Student: The target is a bacterial E2/UBC family protein E: MEIIDKQFAALQQHFPLARRTPMSNGAVLVEIPEFDLPEGWSIAKGTVIFLLPPGYPSAQPDCFWLEPGPVRLVDGGAPTASNDANPVPGGEPRGTWFSWHLQSWNPNRDNMLTYVNVIAQRLNPAR

The starting design is a 79-residue minibinder: NDDDVVPDVDIPEGAYVRFLRMRRHFLRDLAALRRALAENRAAGGTRESRAEVAAARFFYNTARRNAQNALRTLLRALQ

This is the structural model for those sequences.
Amino acid sequence: MEIIDKQFAALQQHFPLARRTPMSNGAVLVEIPEFDLPEGWSIAKGTVIFLLPPGYPSAQPDCFWLEPGPVRLVDGGAPTASNDANPVPGGEPRGTWFSWHLQSWNPNRDNMLTYVNVIAQRLNPAR
Amino acid sequence: NDDDVVPDVDIPEGAYVRFLRMRRHFLRDLAALRRALAENRAAGGTRESRAEVAAARFFYNTARRNAQNALRTLLRALQ
Repeated sequence: MEIIDKQFAALQQHFPLARRTPMSNGAVLVEIPEFDLPEGWSIAKGTVIFLLPPGYPSAQPDCFWLEPGPVRLVDGGAPTASNDANPVPGGEPRGTWFSWHLQSWNPNRDNMLTYVNVIAQRLNPAR
Repeated sequence: NDDDVVPDVDIPEGAYVRFLRMRRHFLRDLAALRRALAENRAAGGTRESRAEVAAARFFYNTARRNAQNALRTLLRALQ
């Protein structure tokens, strides 16, 4: 879709290694390798993974994954509202899934960078 | 004086259209989840059929939340 192309190009300006994979149901898998994590996580960098649902941007993204799993806090504890057994759709289990839900979404204003910023807010502080 | 003219309710077109789209996606993903669950029962819970249930459940939950959010937005526009 033209809007997805425009938004992904903007994402790549900030994350040049970002990639996307269309899915048969109309979703788009987005991966951002080498994503820096703040202190407190078991890894310093990871691949952030999220889905643009069918009907994006009218449909807002939900949840995300972080690779490589299992992702832990530095004390060995599991992150809040996370699970290592929930696969990225269309594949085997990958990384650690995070149950994270947007509080608001404006389809006419918000974009992939908006959602990446929401993910960054979940990841800082480590919990 | 326009005694019998019902004024158009000023609902933003985007909120109503968005809700209808999200409802359509929700119904499609609910049907897909039901199919995946039935196939998983028939297959006896193989790795592949469990993975298909997990994928369908993710999209169903995402679509459900989006429909709920779109409905909330529409209801706020109607107040």

How does it sit?

Tutor: Every structure and outcome here is computed, not measured. On the binder's first helix, Arg18, Met22 and His25 meet a target loop including Pro54 and Ser58. On its second, Phe58 and Phe59 cover the target's Leu51 and Pro89, while binder Arg65 forms a salt bridge with target Asp62.

Student: What does changing the binder's phenylalanine 59 to glutamate do?

Tutor: The ring lies against target Met23, Asn25, Ala27, Leu51 and Pro89. Predicted affinity falls sharply, and no reliable pose emerges. Burying a charge in this largely nonpolar patch is probably costly.

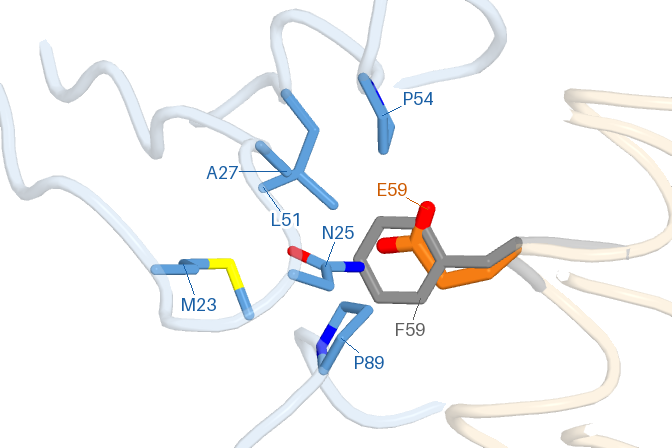
Phenylalanine 59 (old, gray) to glutamate (new, orange), overlaid on the earlier pose near target Met23, Leu51 and Pro89 (blue). Each close-up shows one of several predicted models, with close polar atoms joined by dashes; some don't hold up in repeat predictions, and the text doesn't count them.

Student: And threonine 62 to asparagine?

Tutor: Thr62 touches target Pro53 and Asp62. Predicted affinity is lower. Asparagine keeps only the Asp62 contact, and the binder shifts, its Arg21 replacing Arg18 against target Ser58 and Pro107. Threonine's methyl group may suit the proline better.

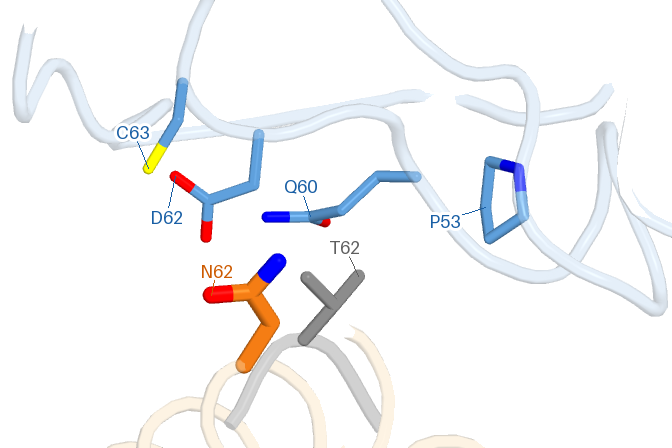
Threonine 62 to asparagine, beside target Pro53 and Asp62.

Student: What about phenylalanine 59 to histidine?

Tutor: This replaces the ring on the target's Leu51 patch. The predicted loss is large, with no dependable pose. Histidine is aromatic, but probably too small and polar here.

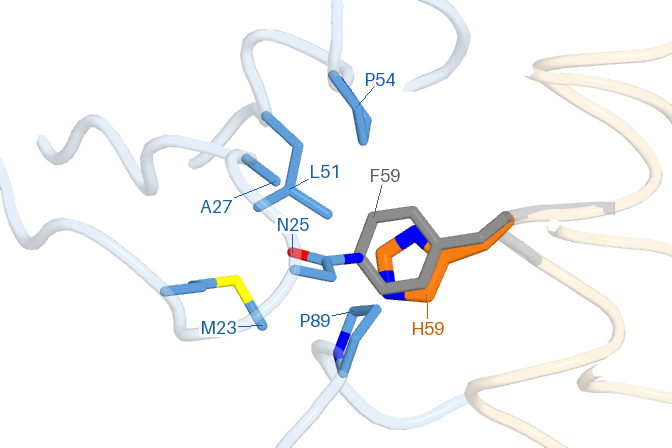
Phenylalanine 59 to histidine, overlaid on the earlier pose near target Met23 and Leu51.

Student: Suppose a design combines arginine 18 to glycine, alanine 55 to tyrosine and phenylalanine 59 to serine?

Tutor: Arg18 hydrogen-bonds to the target's Ser58 backbone and touches its Pro107; Ala55 and Phe59 share its Pro89. The calculation strongly disfavors this design and cannot place it reliably. Losing the phenyl ring could suffice, but the substitutions are not separated.

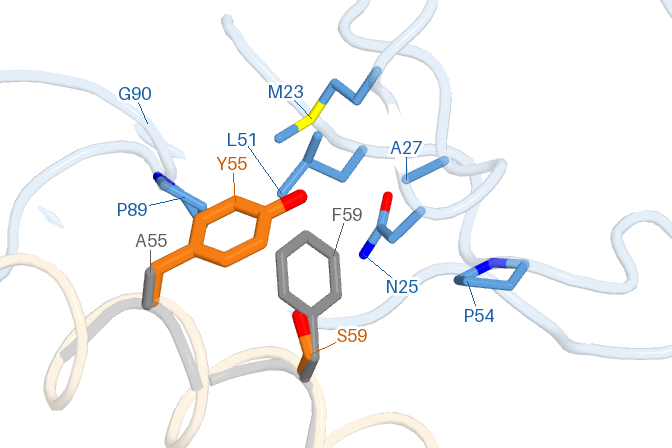
Alanine 55 to tyrosine and phenylalanine 59 to serine, overlaid on the earlier pose near target Leu51 and Pro89.

Student: And alanine 55 to lysine alone?

Tutor: Alanine's methyl rests on target Pro89. Predicted affinity falls steeply, leaving the pose uncertain. A long, charged side chain may not fit there.

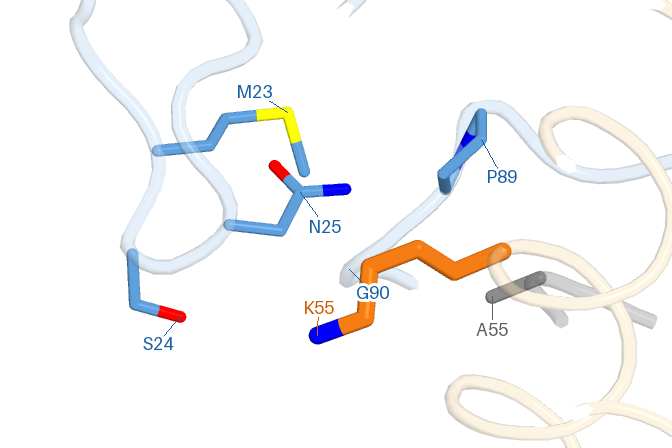
Alanine 55 to lysine, overlaid on the earlier pose near target Pro89 and Gly90.

Student: How about arginine 21 to glutamate with phenylalanine 58 to glutamine?

Tutor: Arg21 grazes target Ser58, while Phe58 sits against target Leu51, Trp65 and Pro89. The pair brings a large predicted loss and no trustworthy pose. Lost aromatic packing is a plausible cause, though the charge reversal may contribute.

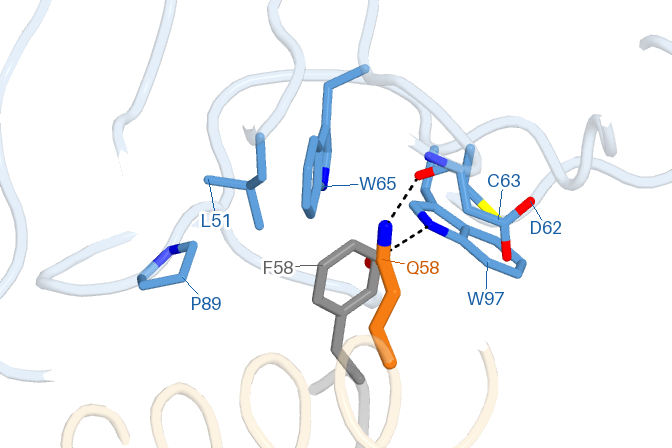
Phenylalanine 58 to glutamine, beside target Leu51, Trp65 and Pro89.

Student: What follows from alanine 51 to arginine?

Tutor: Ala51 has no lasting target contact. Predicted affinity rises, making this design the running best. Arg51 forms a salt bridge with target Glu92, and binder Asn69 gains a hydrogen bond to target Gln60. The long, positive side chain probably helps by reaching an acid that alanine cannot.

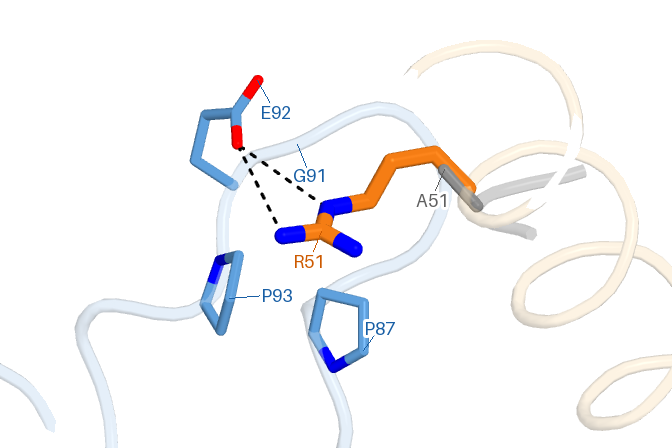
Alanine 51 to arginine, beside target Gly91 and Glu92.

Student: And valine 6 to isoleucine?

Tutor: Val6 lies in a binder loop without steady target contact. Predicted affinity is essentially unchanged, so valine stays. Isoleucine makes no steady contact either, although binder Phe59 now also touches target Pro54.

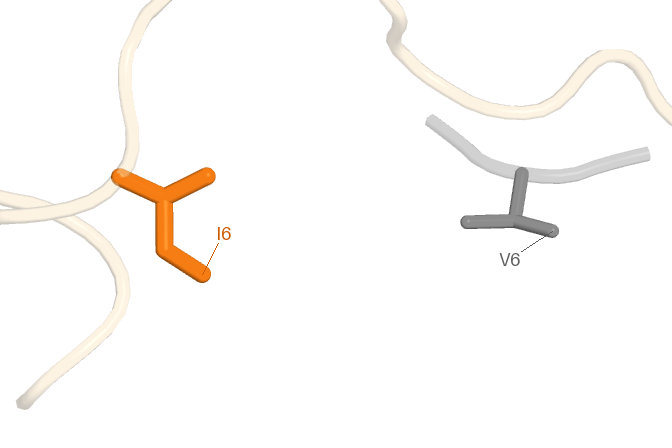
Valine 6 to isoleucine, with the old binder overlaid on the new pose and no target residue nearby.

Student: What about methionine 22 to leucine, histidine 25 to tyrosine and asparagine 69 to glutamate?

Tutor: Met22 touches target Ser58 and Ala59, His25 lies on target Pro54 and Gly55, and Asn69 bonds to target Gln60. Together they give a predicted gain, and all three carry forward. Leu22 and Tyr25 keep the same partners, while Glu69 trades its bond for contact with target Ser104. Binder Arg28 gains a hydrogen bond to the target's Asn25 backbone, and Phe58 reaches target Cys63. Snugger packing on the loop may help, but no single substitution can take the credit.

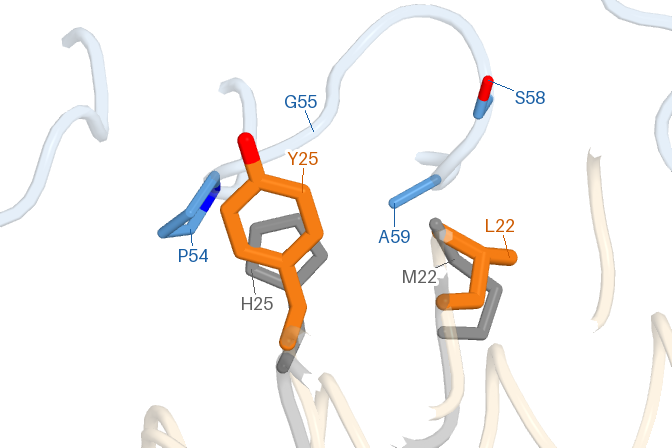
Methionine 22 to leucine and histidine 25 to tyrosine, beside target Pro54, Gly55, Ser58 and Ala59.

Student: And phenylalanine 59 to tryptophan, arginine 65 to leucine and asparagine 66 to valine?

Tutor: Phe59 covers the nonpolar patch, Arg65 pairs with target Asp62, and Asn66 hydrogen-bonds to the target's Gln60 backbone. Predicted affinity is far lower, with no convincing pose. Leucine and valine cannot make those polar links, and tryptophan may be too bulky.

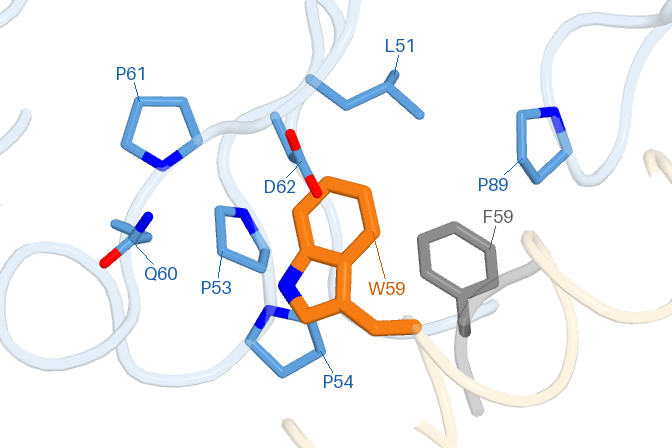
Phenylalanine 59 to tryptophan, beside target Leu51, Pro54 and Pro89.

Student: How do leucine 22 to histidine, arginine 28 to asparagine and arginine 47 to lysine fare?

Tutor: Leu22 meets target Ser58 and Ala59, Arg28 contacts target Asn25 and Pro54, and Arg47 just brushes target Glu92. This design is heavily disfavored by the calculation, and its placement is unresolved. It may lose both leucine's packing and Arg28's reach.

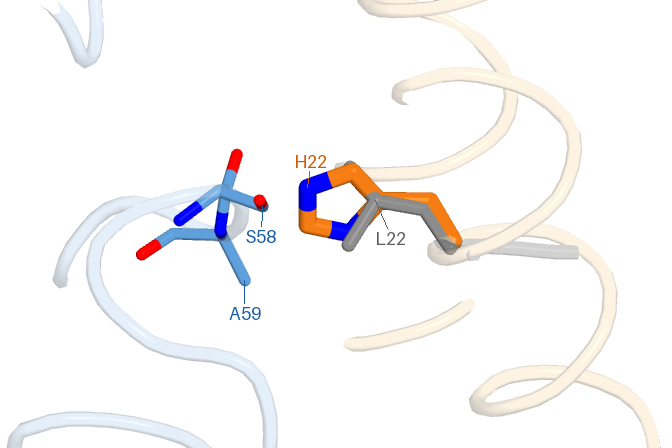
Leucine 22 to histidine, overlaid on the earlier pose near target Ser58 and Ala59.

Student: What if valine 6 to isoleucine comes with alanine 67 to phenylalanine?

Tutor: Neither old residue consistently touches the target. Predicted affinity is higher, and both substitutions join the running best. The new residues also lack steady target contacts, so contacts do not explain the result. Ile6 was neutral earlier, which hints at Phe67, but on a different background.

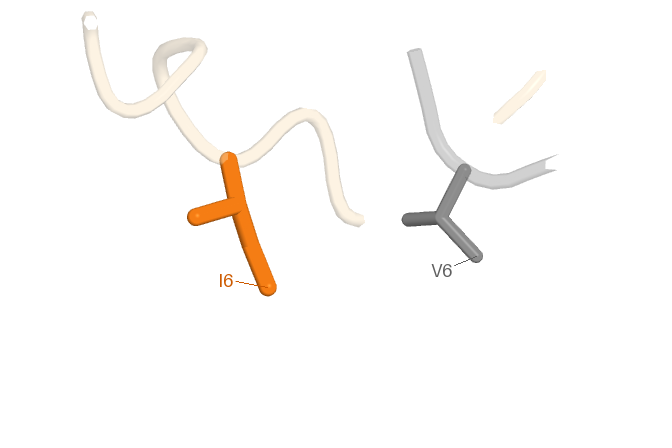
Valine 6 to isoleucine, with the old binder overlaid on the new pose and no target residue in range.

Student: And leucine 33 to phenylalanine, alanine 54 to arginine and alanine 77 to valine?

Tutor: None holds a target contact in the running best. Predicted affinity stays about level, and the substitutions are dropped. Their side chains find no lasting partner on the target.

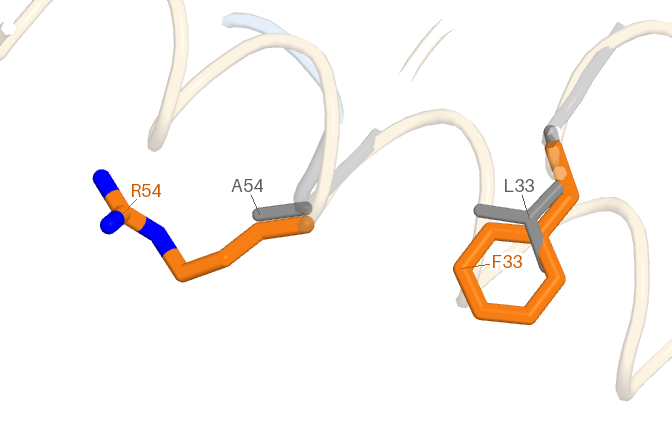
Leucine 33 to phenylalanine and alanine 54 to arginine, with no target residue close enough to draw.

Student: What does threonine 62 to valine do?

Tutor: Thr62 touches target Pro53 and now hydrogen-bonds to target Asp62. Predicted affinity falls. Valine touches both but cannot form that bond, and a salt bridge that binder Arg47 makes with target Glu92 in the running best disappears. Since asparagine is also disfavored, the site seems to need both branched shape and a hydroxyl.

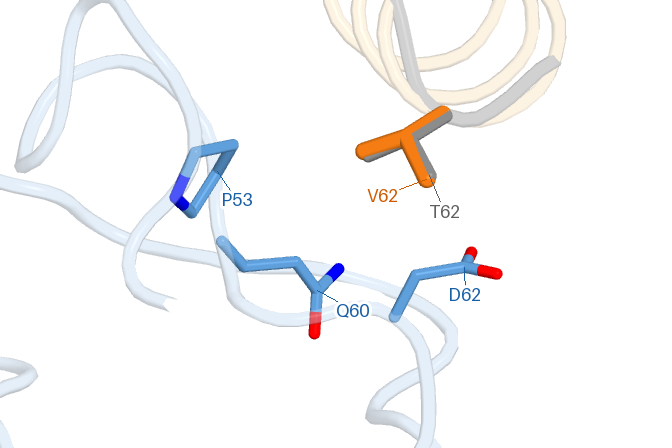
Threonine 62 to valine, beside target Pro53 and Asp62.

Student: How about tyrosine 25 to phenylalanine, alanine 55 to leucine and phenylalanine 59 to histidine?

Tutor: Tyr25 covers target Pro54 and Gly55, Ala55 meets target Pro89, and Phe59 occupies the nonpolar patch. A large predicted loss follows, without a reliable pose. His59 alone was strongly disfavored earlier, so this says little about the other two.

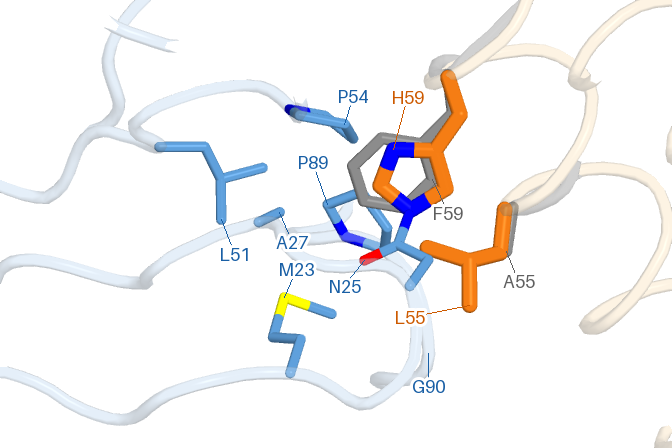
Phenylalanine 59 to histidine and alanine 55 to leucine, overlaid on the earlier pose near target Leu51 and Pro89.

Student: And valine 17 to alanine with glutamate 39 to arginine?

Tutor: Both sit in the binder's first helix without steady target contacts. Predicted affinity falls sharply. The replacements make none either, yet the pose changes. The binder's own fold might be disturbed, but the contacts offer no explanation.

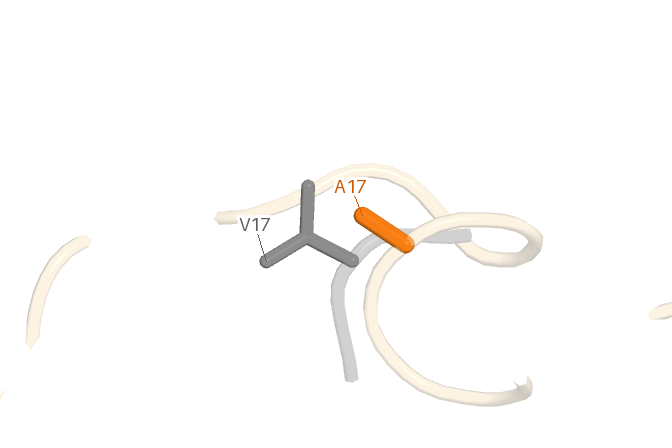
Valine 17 to alanine, with the old binder overlaid on the new pose and no target residue nearby.

Student: Which design is best overall?

Tutor: The binder carrying Ile6, Leu22, Tyr25, Arg51, Phe67 and Glu69, with a confidently modelled interface and far higher predicted affinity than the start: NDDDVIPDVDIPEGAYVRFLRLRRYFLRDLAALRRALAENRAAGGTRESRREVAAARFFYNTARRNFQEALRTLLRALQ

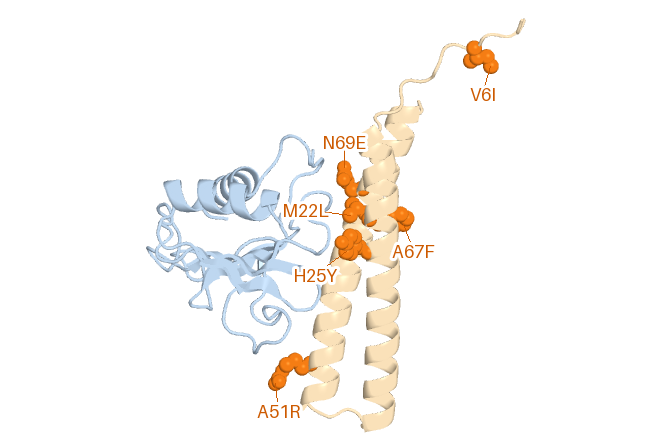
The final complex, with the target pale blue, the binder pale orange and substituted side chains as orange spheres.

Student: So what does this target want from a binder?

Tutor: The predictions favor phenylalanines at binder positions 58 and 59 over the target's Leu51 and Pro89, with a small alanine at 55. They favor Thr62 and Arg65 beside target Asp62, and arginine at 51 reaching target Glu92. The best design also lays Leu22 and Tyr25 along the target's Pro54 to Ala59 loop, while its Arg18, Arg28 and Asn66 bond to the target backbone, though these, like Phe58 and Arg65, change only in combinations. The calculation disfavors polar residues at 59, lysine at 55, and asparagine or valine at 62, and it cautions against assuming that positions without target contacts are free to change.